A lone arginine stands out in this binding site on a DUF503 domain-containing protein from a Tissierellia bacterium. It sits among acidic, aromatic and leucine side chains, on a surface formed partly by helix and partly by strand.

Target sequence: MYSLTVKLTLFLPLSQSLKDKRRVRRAVIDRYQKKVLIKEVATQESWQSLTLGFALVSLRESDLYQQLDDLLYDITESGEVELQSRDFELVKL

The starting design, an 86-residue minibinder: NSREQKEKFAEHLANRFRELAKELKALLRDDDGDDDEETRERAERLFRHMKFLLFSYSEIQKKLGNPGAGEEMKEIVEEAEELMRR

In silico complex, binder last:
Amino acid sequence: MYSLTVKLTLFLPLSQSLKDKRRVRRAVIDRYQKKVLIKEVATQESWQSLTLGFALVSLRESDLYQQLDDLLYDITESGEVELQSRDFELVKL
Amino acid sequence: NSREQKEKFAEHLANRFRELAKELKALLRDDDGDDDEETRERAERLFRHMKFLLFSYSEIQKKLGNPGAGEEMKEIVEEAEELMRR
């Protein structure tokens, strides 16, 4: 069994306030809440930065890489959110 | 992440890029479907996804110490862009 712990730092180019950020954060979390438990884990005070943490589990390492790639593309497709960095750790149990 | 994990993720991204490039080339080669709105929208989605994979691959390769990696993928994206413009 493999787990993949992920931390994403996202830039919000259109955000002008914490209210704007809350709207974007809600949209992202609501979109994925049935697939993965996703939480804001840093940069709560920034209105242009959204730092999200989550974990994935699979029998196959390759499935985790594909799920991460799919999620990253899907989150950024609209252009409202840009990927600044991603950190991940894969563990075999 | 370890260097090995970054290398495996980079390999995944490159493999997926090649799969999408093959699919896009097949769509653009089909003369009968070229003017179809659905076919055009599929080609544009594939092309945007390929550009993201190149970006994602380049970022991981930078962390691995390979800042020039992805030149072949970049050439493929440029060729595809020209074909889609026709």

The arginine is the target's R86, on a strand with D87 and F88. The target's Y65, D69, L72 and Y73 line the helical side of the site, and the binder approaches with two helices. All structures and outcomes here are computed, with nothing measured in a laboratory. Each mutant is made from, and compared with, the best design so far, called the parent.

## Mutant 1: S2K + F9Y + H49F

This combination is predicted to bind better than the starting design. On binder helix 1, S2 only grazes the target's E89, whereas K2 forms a salt bridge with the target's D87. The binder's F9 lies against target residues Y65, L68, R86 and F88. Tyrosine keeps most of that packing and adds a hydroxyl that hydrogen-bonds to D69 and R86, suiting a spot where charged groups border nonpolar ones.

On helix 2, F49 retains the histidine's contact with the target's Y73 and also touches D69. The binder's N1 loses its contacts with the target's F88. No substitution can take the credit alone, and all three pass into the new parent.

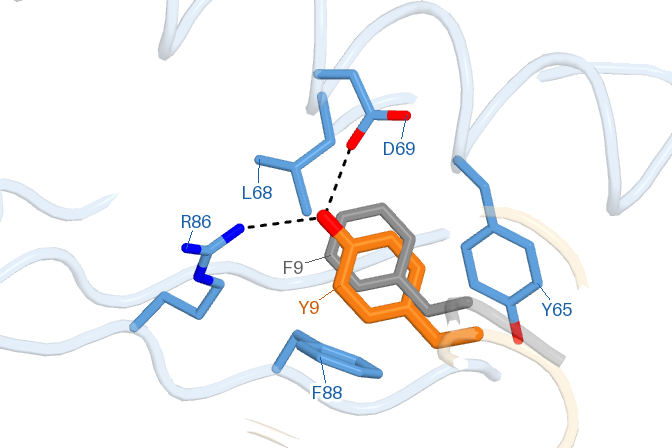
Binder substitution F9Y beside target Y65, L68, D69, R86 and F88, with the old side chain gray, the new one orange and target residues blue. Here and below, any dashes link polar atoms that lie close in one sampled model; the text counts only contacts that most of the models share.

## Mutant 2: Y9S

Predicted affinity falls sharply, and the binder can no longer be placed reliably. In the parent, its Y9 fills the space between the target's Y65, L68 and F88 while hydrogen-bonding to D69 and R86. Serine retains a hydroxyl but probably lacks both the bulk to fill that space and the length to reach those partners.

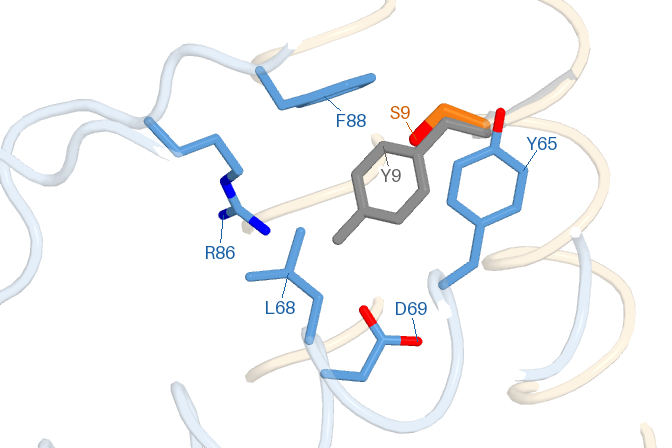
Y9S, laid onto the parent's pose, with target Y65, L68, D69, R86 and F88.

## Mutant 3: H12F

The mutant is predicted to bind far worse, with no dependable bound arrangement. H12, on binder helix 1, rests against the target's Y65 and Q66 and hydrogen-bonds to D69. Phenylalanine offers a ring without the nitrogens needed for that bond, which suggests that aromatic character is not enough here.

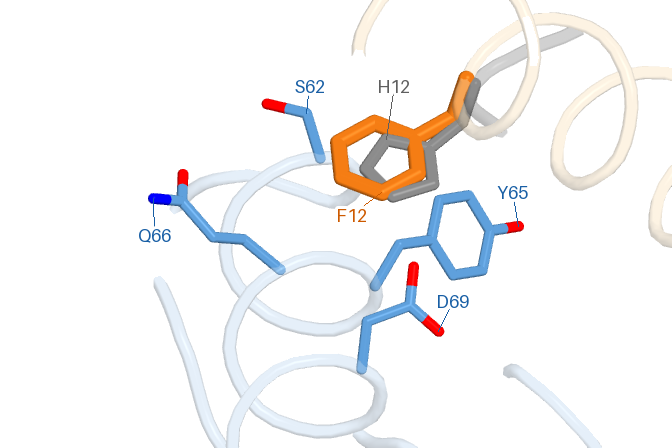
H12F with target S62, Y65, Q66 and D69.

## Mutant 4: Y9D

Aspartate is predicted to be strongly deleterious, leaving the binder's position uncertain. It removes the ring that lies against the target's Y65, L68 and F88. A negative charge might seem suited to the target's R86, but it would also sit near D69 and among nonpolar groups, a likely penalty on top of the lost packing.

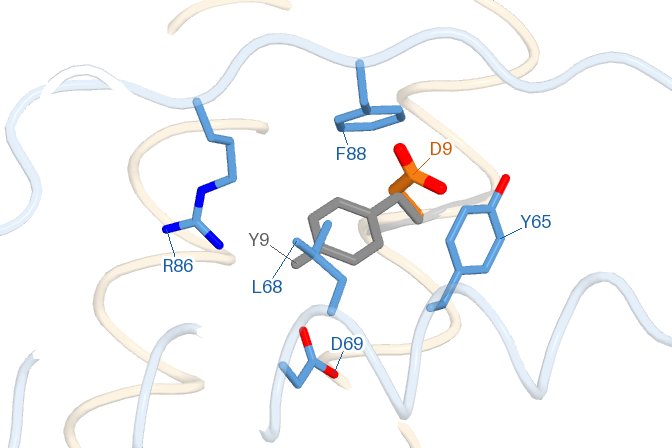
Y9D, laid onto the parent's pose, with target Y65, L68, D69, R86 and F88.

## Mutant 5: R45H

The modelled interaction gets weaker. R45, on binder helix 2, forms a salt bridge with the target's E77. Histidine instead nestles against target Y73, T76 and E77, hydrogen-bonding to T76 and the Y73 backbone.

Farther away, the binder's Y9 loses its contact with the target's L68 and its hydrogen bond to D69, and binder Q5 loses its bond to the target's L90 backbone. The local gains apparently fail to repay these losses and the missing charge pair, so R45 stays.

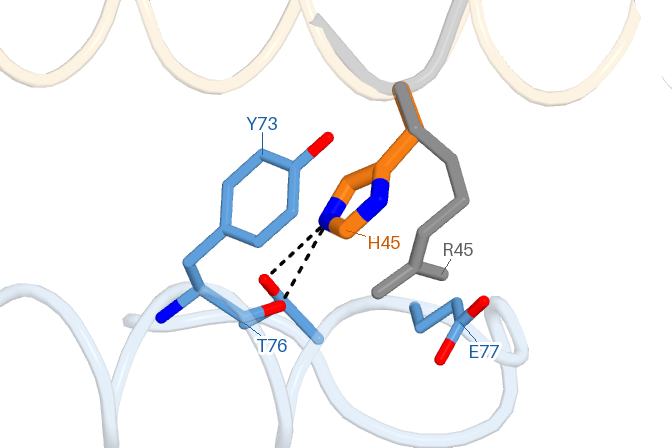
R45H with target Y73, T76 and E77, the parent laid onto the mutant's pose.

## Mutant 6: F52I

Predicted affinity is much lower. The ring of F52, on binder helix 2, covers the target's L72 and Y73, whereas isoleucine only brushes T76. The binder's R16 and L53 also lose contact with the target's Q66 and D69, respectively. Isoleucine is hydrophobic too, so the likely difficulty is shape: a shorter, branched side chain cannot cover the same patch.

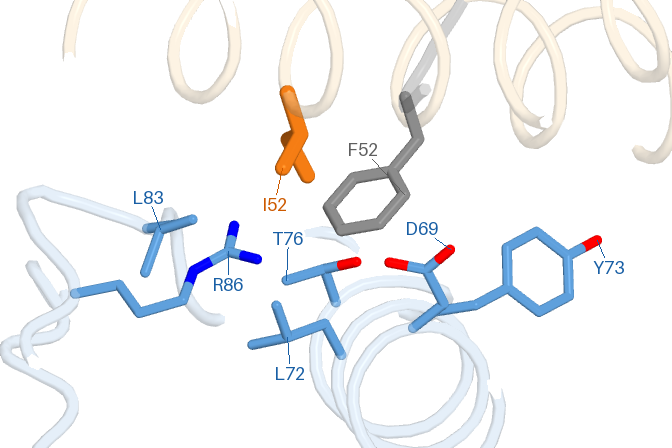
F52I with target D69, L72, Y73, T76, L83 and R86.

## Mutant 7: H12M

The modelled interaction becomes far weaker. Methionine still touches the target's Y65 but gives up the histidine's contact with Q66 and hydrogen bond to D69. The binder's R16 also loses its salt bridge to D69. Together with H12F, this suggests that a nonpolar side chain at position 12 leaves the target's aspartate poorly partnered.

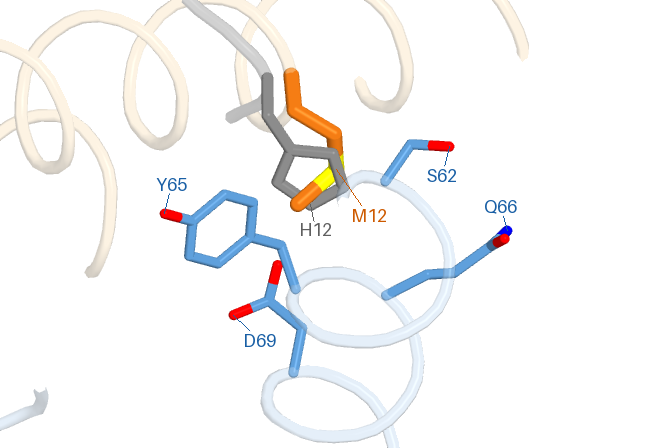
H12M with target S62, Y65, Q66 and D69.

## Mutant 8: K2M + F52A + F55Y + E59Y

These substitutions are predicted to be highly deleterious, and no trustworthy complex emerges. Binder K2 and E59 give up the charges that pair with the target's D87 and R86, respectively, and alanine removes the ring lying over target L72 and Y73. The binder's F55 has no consistent contact in this parent. Given F52I, F52A is a plausible cause, although the effects cannot be separated.

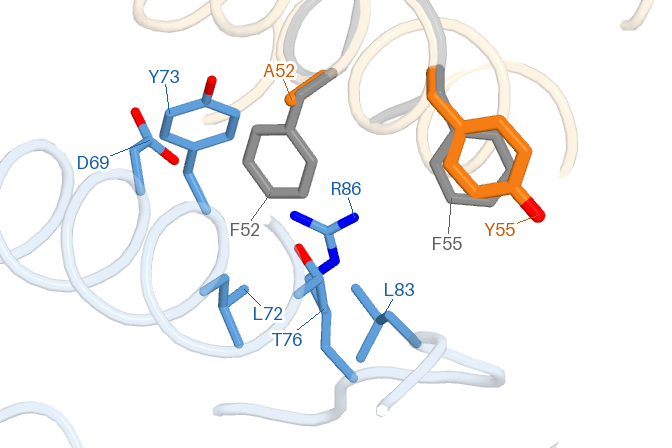
F52A + F55Y, laid onto the parent's pose, with target D69, L72, Y73, T76, L83 and R86.

## Mutant 9: S56R

With arginine here, predicted affinity decreases steeply and the binder finds no well-defined position. S56, on binder helix 2, hydrogen-bonds to the target's R86. Its replacement would crowd a long, positive side chain against another of like charge, a probable source of repulsion.

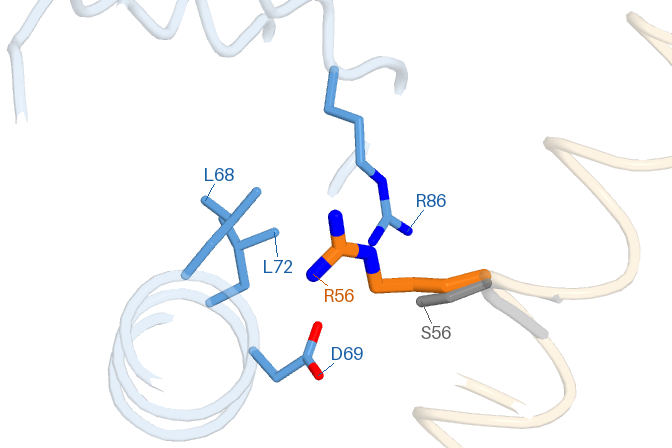
S56R, laid onto the parent's pose, with target L68, D69, L72 and R86.

## Mutant 10: I60L

This mutant is predicted to bind better. I60, on binder helix 2, has no persistent contact with the target, and leucine only skims R86, so direct contacts do little to explain the gain.

Elsewhere, the binder's K6 gains a salt bridge with the target's D87 and contact with F88, while binder Y9 trades its hydrogen bond to R86 for packing. Moving the side chain's branch point may subtly alter how the helices sit. The mutant becomes the parent.

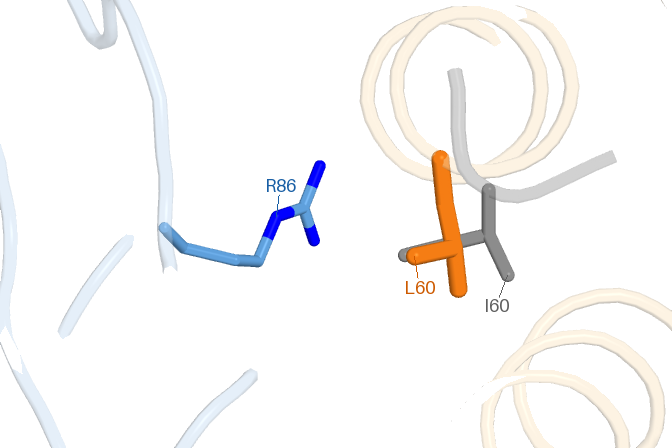
I60L with target R86.

## Mutant 11: R48N

The substitution is predicted to be neutral. At this position on binder helix 2, arginine and asparagine both make only glancing contact with the target's Y73. The positive charge seems to contribute little, and the parent is retained.

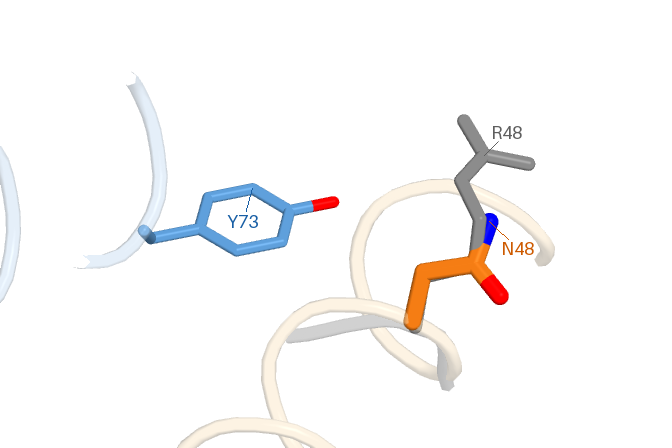
R48N with target Y73.

## Mutant 12: Y9F + H12A + E59Y

Predicted affinity drops greatly, and the binding geometry is unresolved. Binder Y9 and H12 both hydrogen-bond to the target's D69, which neither phenylalanine nor alanine can do with its side chain. The binder's E59 has only marginal contact with the target's R86. The starting design has a defined interface with F9, so H12A is a likelier culprit than Y9F, but E59Y may also contribute.

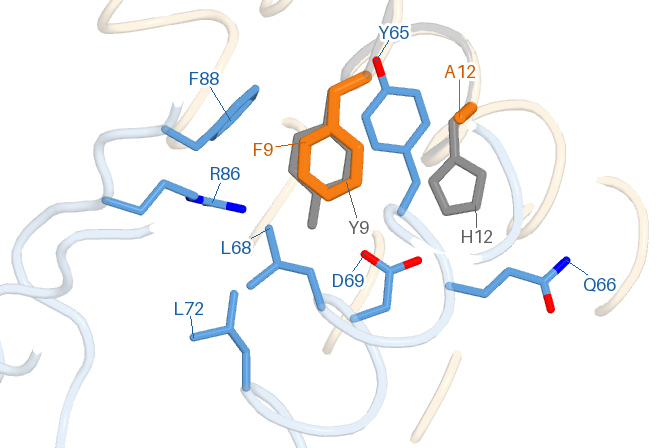
Y9F + H12A, laid onto the parent's pose, with target Y65, Q66, L68, D69, L72, R86 and F88.

## Mutant 13: R48S

Predicted affinity is about the same. Serine hydrogen-bonds to the target's Y73, which the binder's arginine only grazes. A bond at the rim of an interface may merely replace one with water, which could explain the lack of benefit. R48 remains.

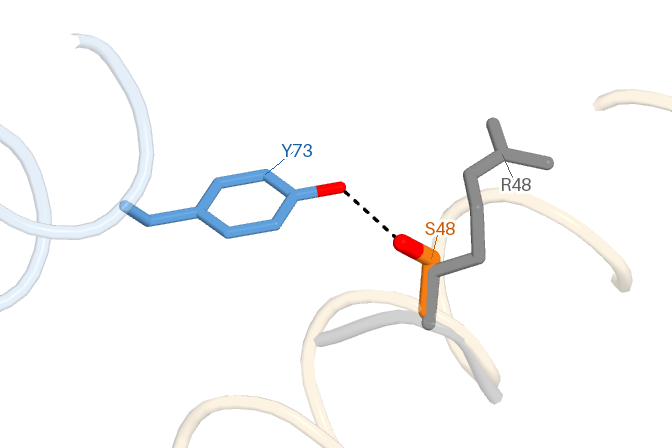
R48S with target Y73.

## Mutant 14: Q5V + K6Y + S56L + E59S

The modelled interaction gets stronger. On binder helix 1, Q5 touches the target's L90 and hydrogen-bonds to its backbone. Valine forgoes the bond but fits against the largely nonpolar cluster of target Y65, F88 and L90. Y6 replaces the lysine's salt bridge to the target's D87 with a hydrogen bond, keeps contact with F88 and adds a bond to the F88 backbone.

On helix 2, L56 gives up the serine's side-chain bond to the target's R86 but lies against L72 and R86, while its backbone still bonds to the arginine. Position 56 thus accommodates a larger uncharged residue in this setting. S59 hydrogen-bonds to R86, which the glutamate hardly reaches, and binder K63 gains a bond to the R86 backbone.

Better nonpolar coverage, with polar groups still partnered, plausibly explains the gain, though individual contributions are unknown. All four substitutions are carried forward.

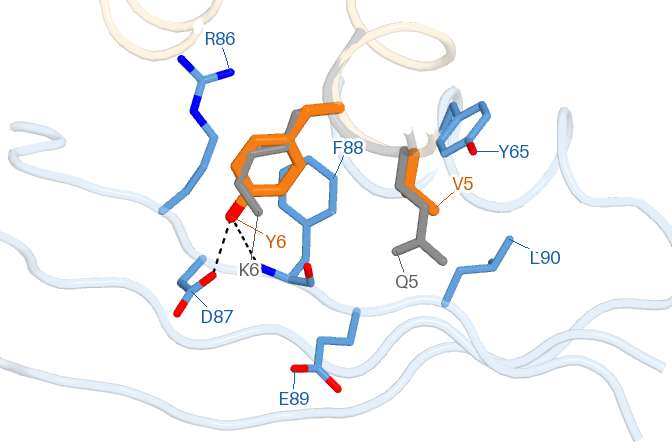
Q5V + K6Y with target Y65, R86, D87, F88, E89 and L90.

## Mutant 15: R48N + L54G + K63E

This set is predicted to bind much worse and yields no credible placement. R48N, at the binder's rim, is predicted to be neutral in an earlier parent, so suspicion falls on the others. Binder L54 makes no regular contact with the target, but glycine may destabilize helix 2. Glutamate at position 63 cannot donate the lysine's hydrogen bond to the target's R86 backbone.

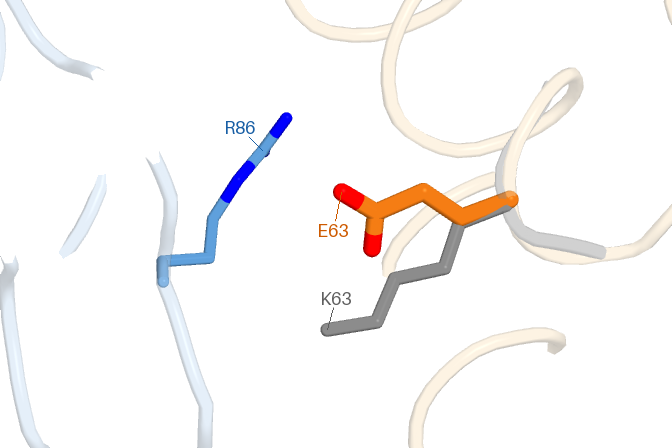
K63E, laid onto the parent's pose, with target R86.

## Mutant 16: K2Q + G33A + L53V + K63E

The modelled interaction weakens greatly. Binder K2 forms salt bridges with the target's D87 and E89, whereas Q2 only brushes F88. On helix 2, V53 loses the leucine's contact with the target's D69. Loop position 33 stays clear of the target with either residue.

The binder's E63 does form a salt bridge with the target's R86, but the lysine's backbone bond is gone and binder L56 loses its hold on the arginine. The new charge pair apparently cannot offset the combined losses.

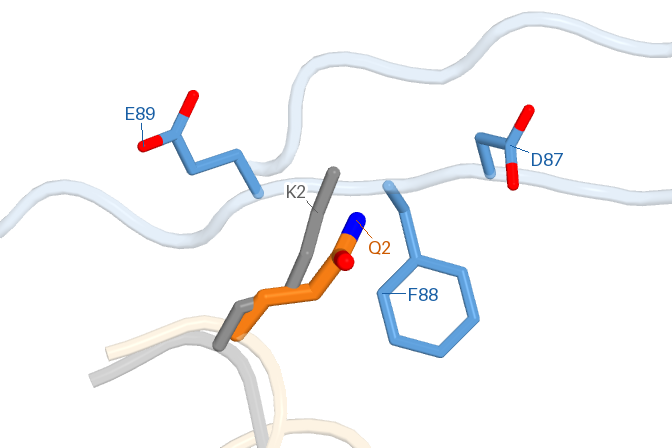
K2Q with target D87, F88 and E89.

## Mutant 17: R48N

In the current parent, this substitution again leaves predicted affinity essentially unchanged. Either binder side chain just skirts the target's Y73, consistent with a tolerant position at the edge of the interface. R48 is kept.

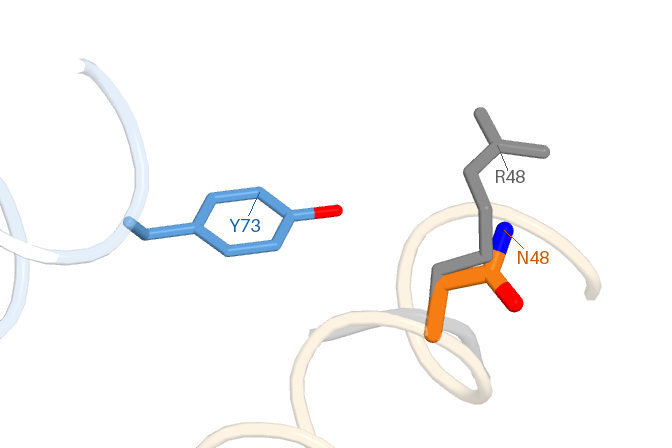
R48N with target Y73.

## Mutant 18: K2R + Y6W + R16Q

Predicted affinity is far lower, and the complex cannot be modelled with confidence. K2R preserves the charge facing the target's D87 and E89. Y6W puts a bulkier ring, lacking the hydroxyl, where tyrosine bonds to target D87 and the F88 backbone. R16Q, also on binder helix 1, removes the charge that pairs with the target's D69 and D70. The latter two seem the more disruptive substitutions, but neither is tested alone.

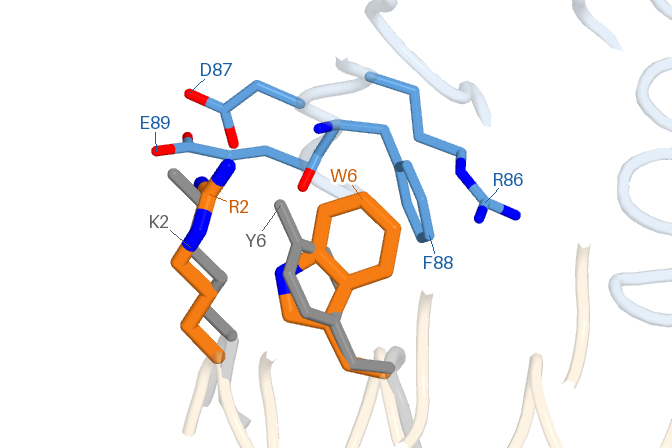
Y6W + K2R, laid onto the parent's pose, with target R86, D87, F88 and E89.

## Mutant 19: H12Q

Glutamine is predicted to be severely deleterious, with no reliable bound structure. It could in principle hydrogen-bond to the target's D69, but it lacks the ring that the binder's H12 sets against Y65 and Q66. Taken with H12F and H12M, this suggests that the position needs a compact ring and a hydrogen-bond donor together.

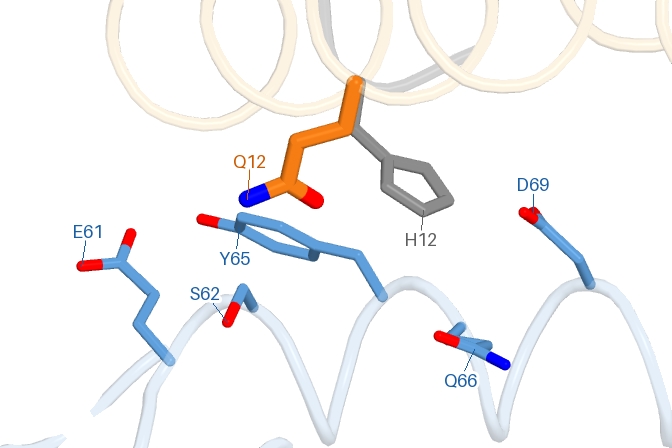
H12Q, laid onto the parent's pose, with target E61, S62, Y65, Q66 and D69.

## The resulting design

The best design is mutant 14, which carries S2K + Q5V + K6Y + F9Y + H49F + S56L + E59S + I60L. It is predicted to bind far better than the starting design, and its interface is modelled with confidence.

Final sequence: NKREVYEKYAEHLANRFRELAKELKALLRDDDGDDDEETRERAERLFRFMKFLLFLYSSLQKKLGNPGAGEEMKEIVEEAEELMRR

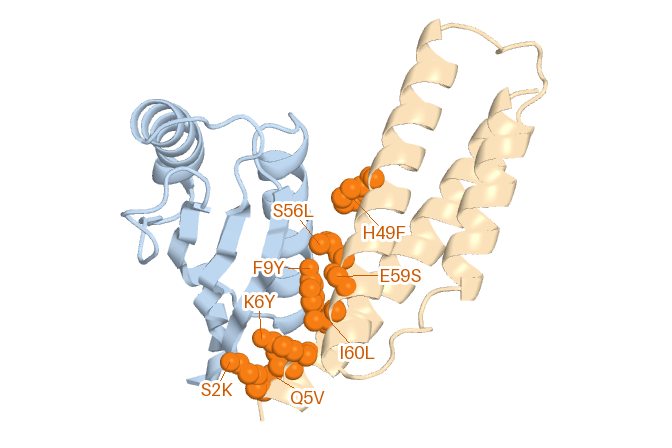
The final complex, with the target pale blue, the binder pale orange and side chains that differ from the start shown as orange spheres.

## What the target asks of a binder

The predictions favor surrounding the target's D69 with hydrogen-bond donors from binder helix 1: tyrosine at 9, histidine at 12 and arginine at 16. The first two also supply rings that lie against the target's Y65. Position 9 fares badly with small polar or acidic residues, and no replacement tried for H12 is tolerated.

On helix 2, the predictions favor phenylalanine at 52 over the target's L72 and Y73, leucine at 60, and arginine at 45 near the target's E77. Other features are supported only in combination. These are binder V5, F49 and L56 against nonpolar target surfaces, K2 and Y6 facing the target's acidic strand, and S59 and K63 as partners for the side chain and backbone of the target's R86.

The models argue against placing arginine at binder position 56, beside that lone target arginine, and against trading the ring at 52 for a smaller side chain. Binder position 48 accepts asparagine or serine as readily as arginine, with no predicted gain from either.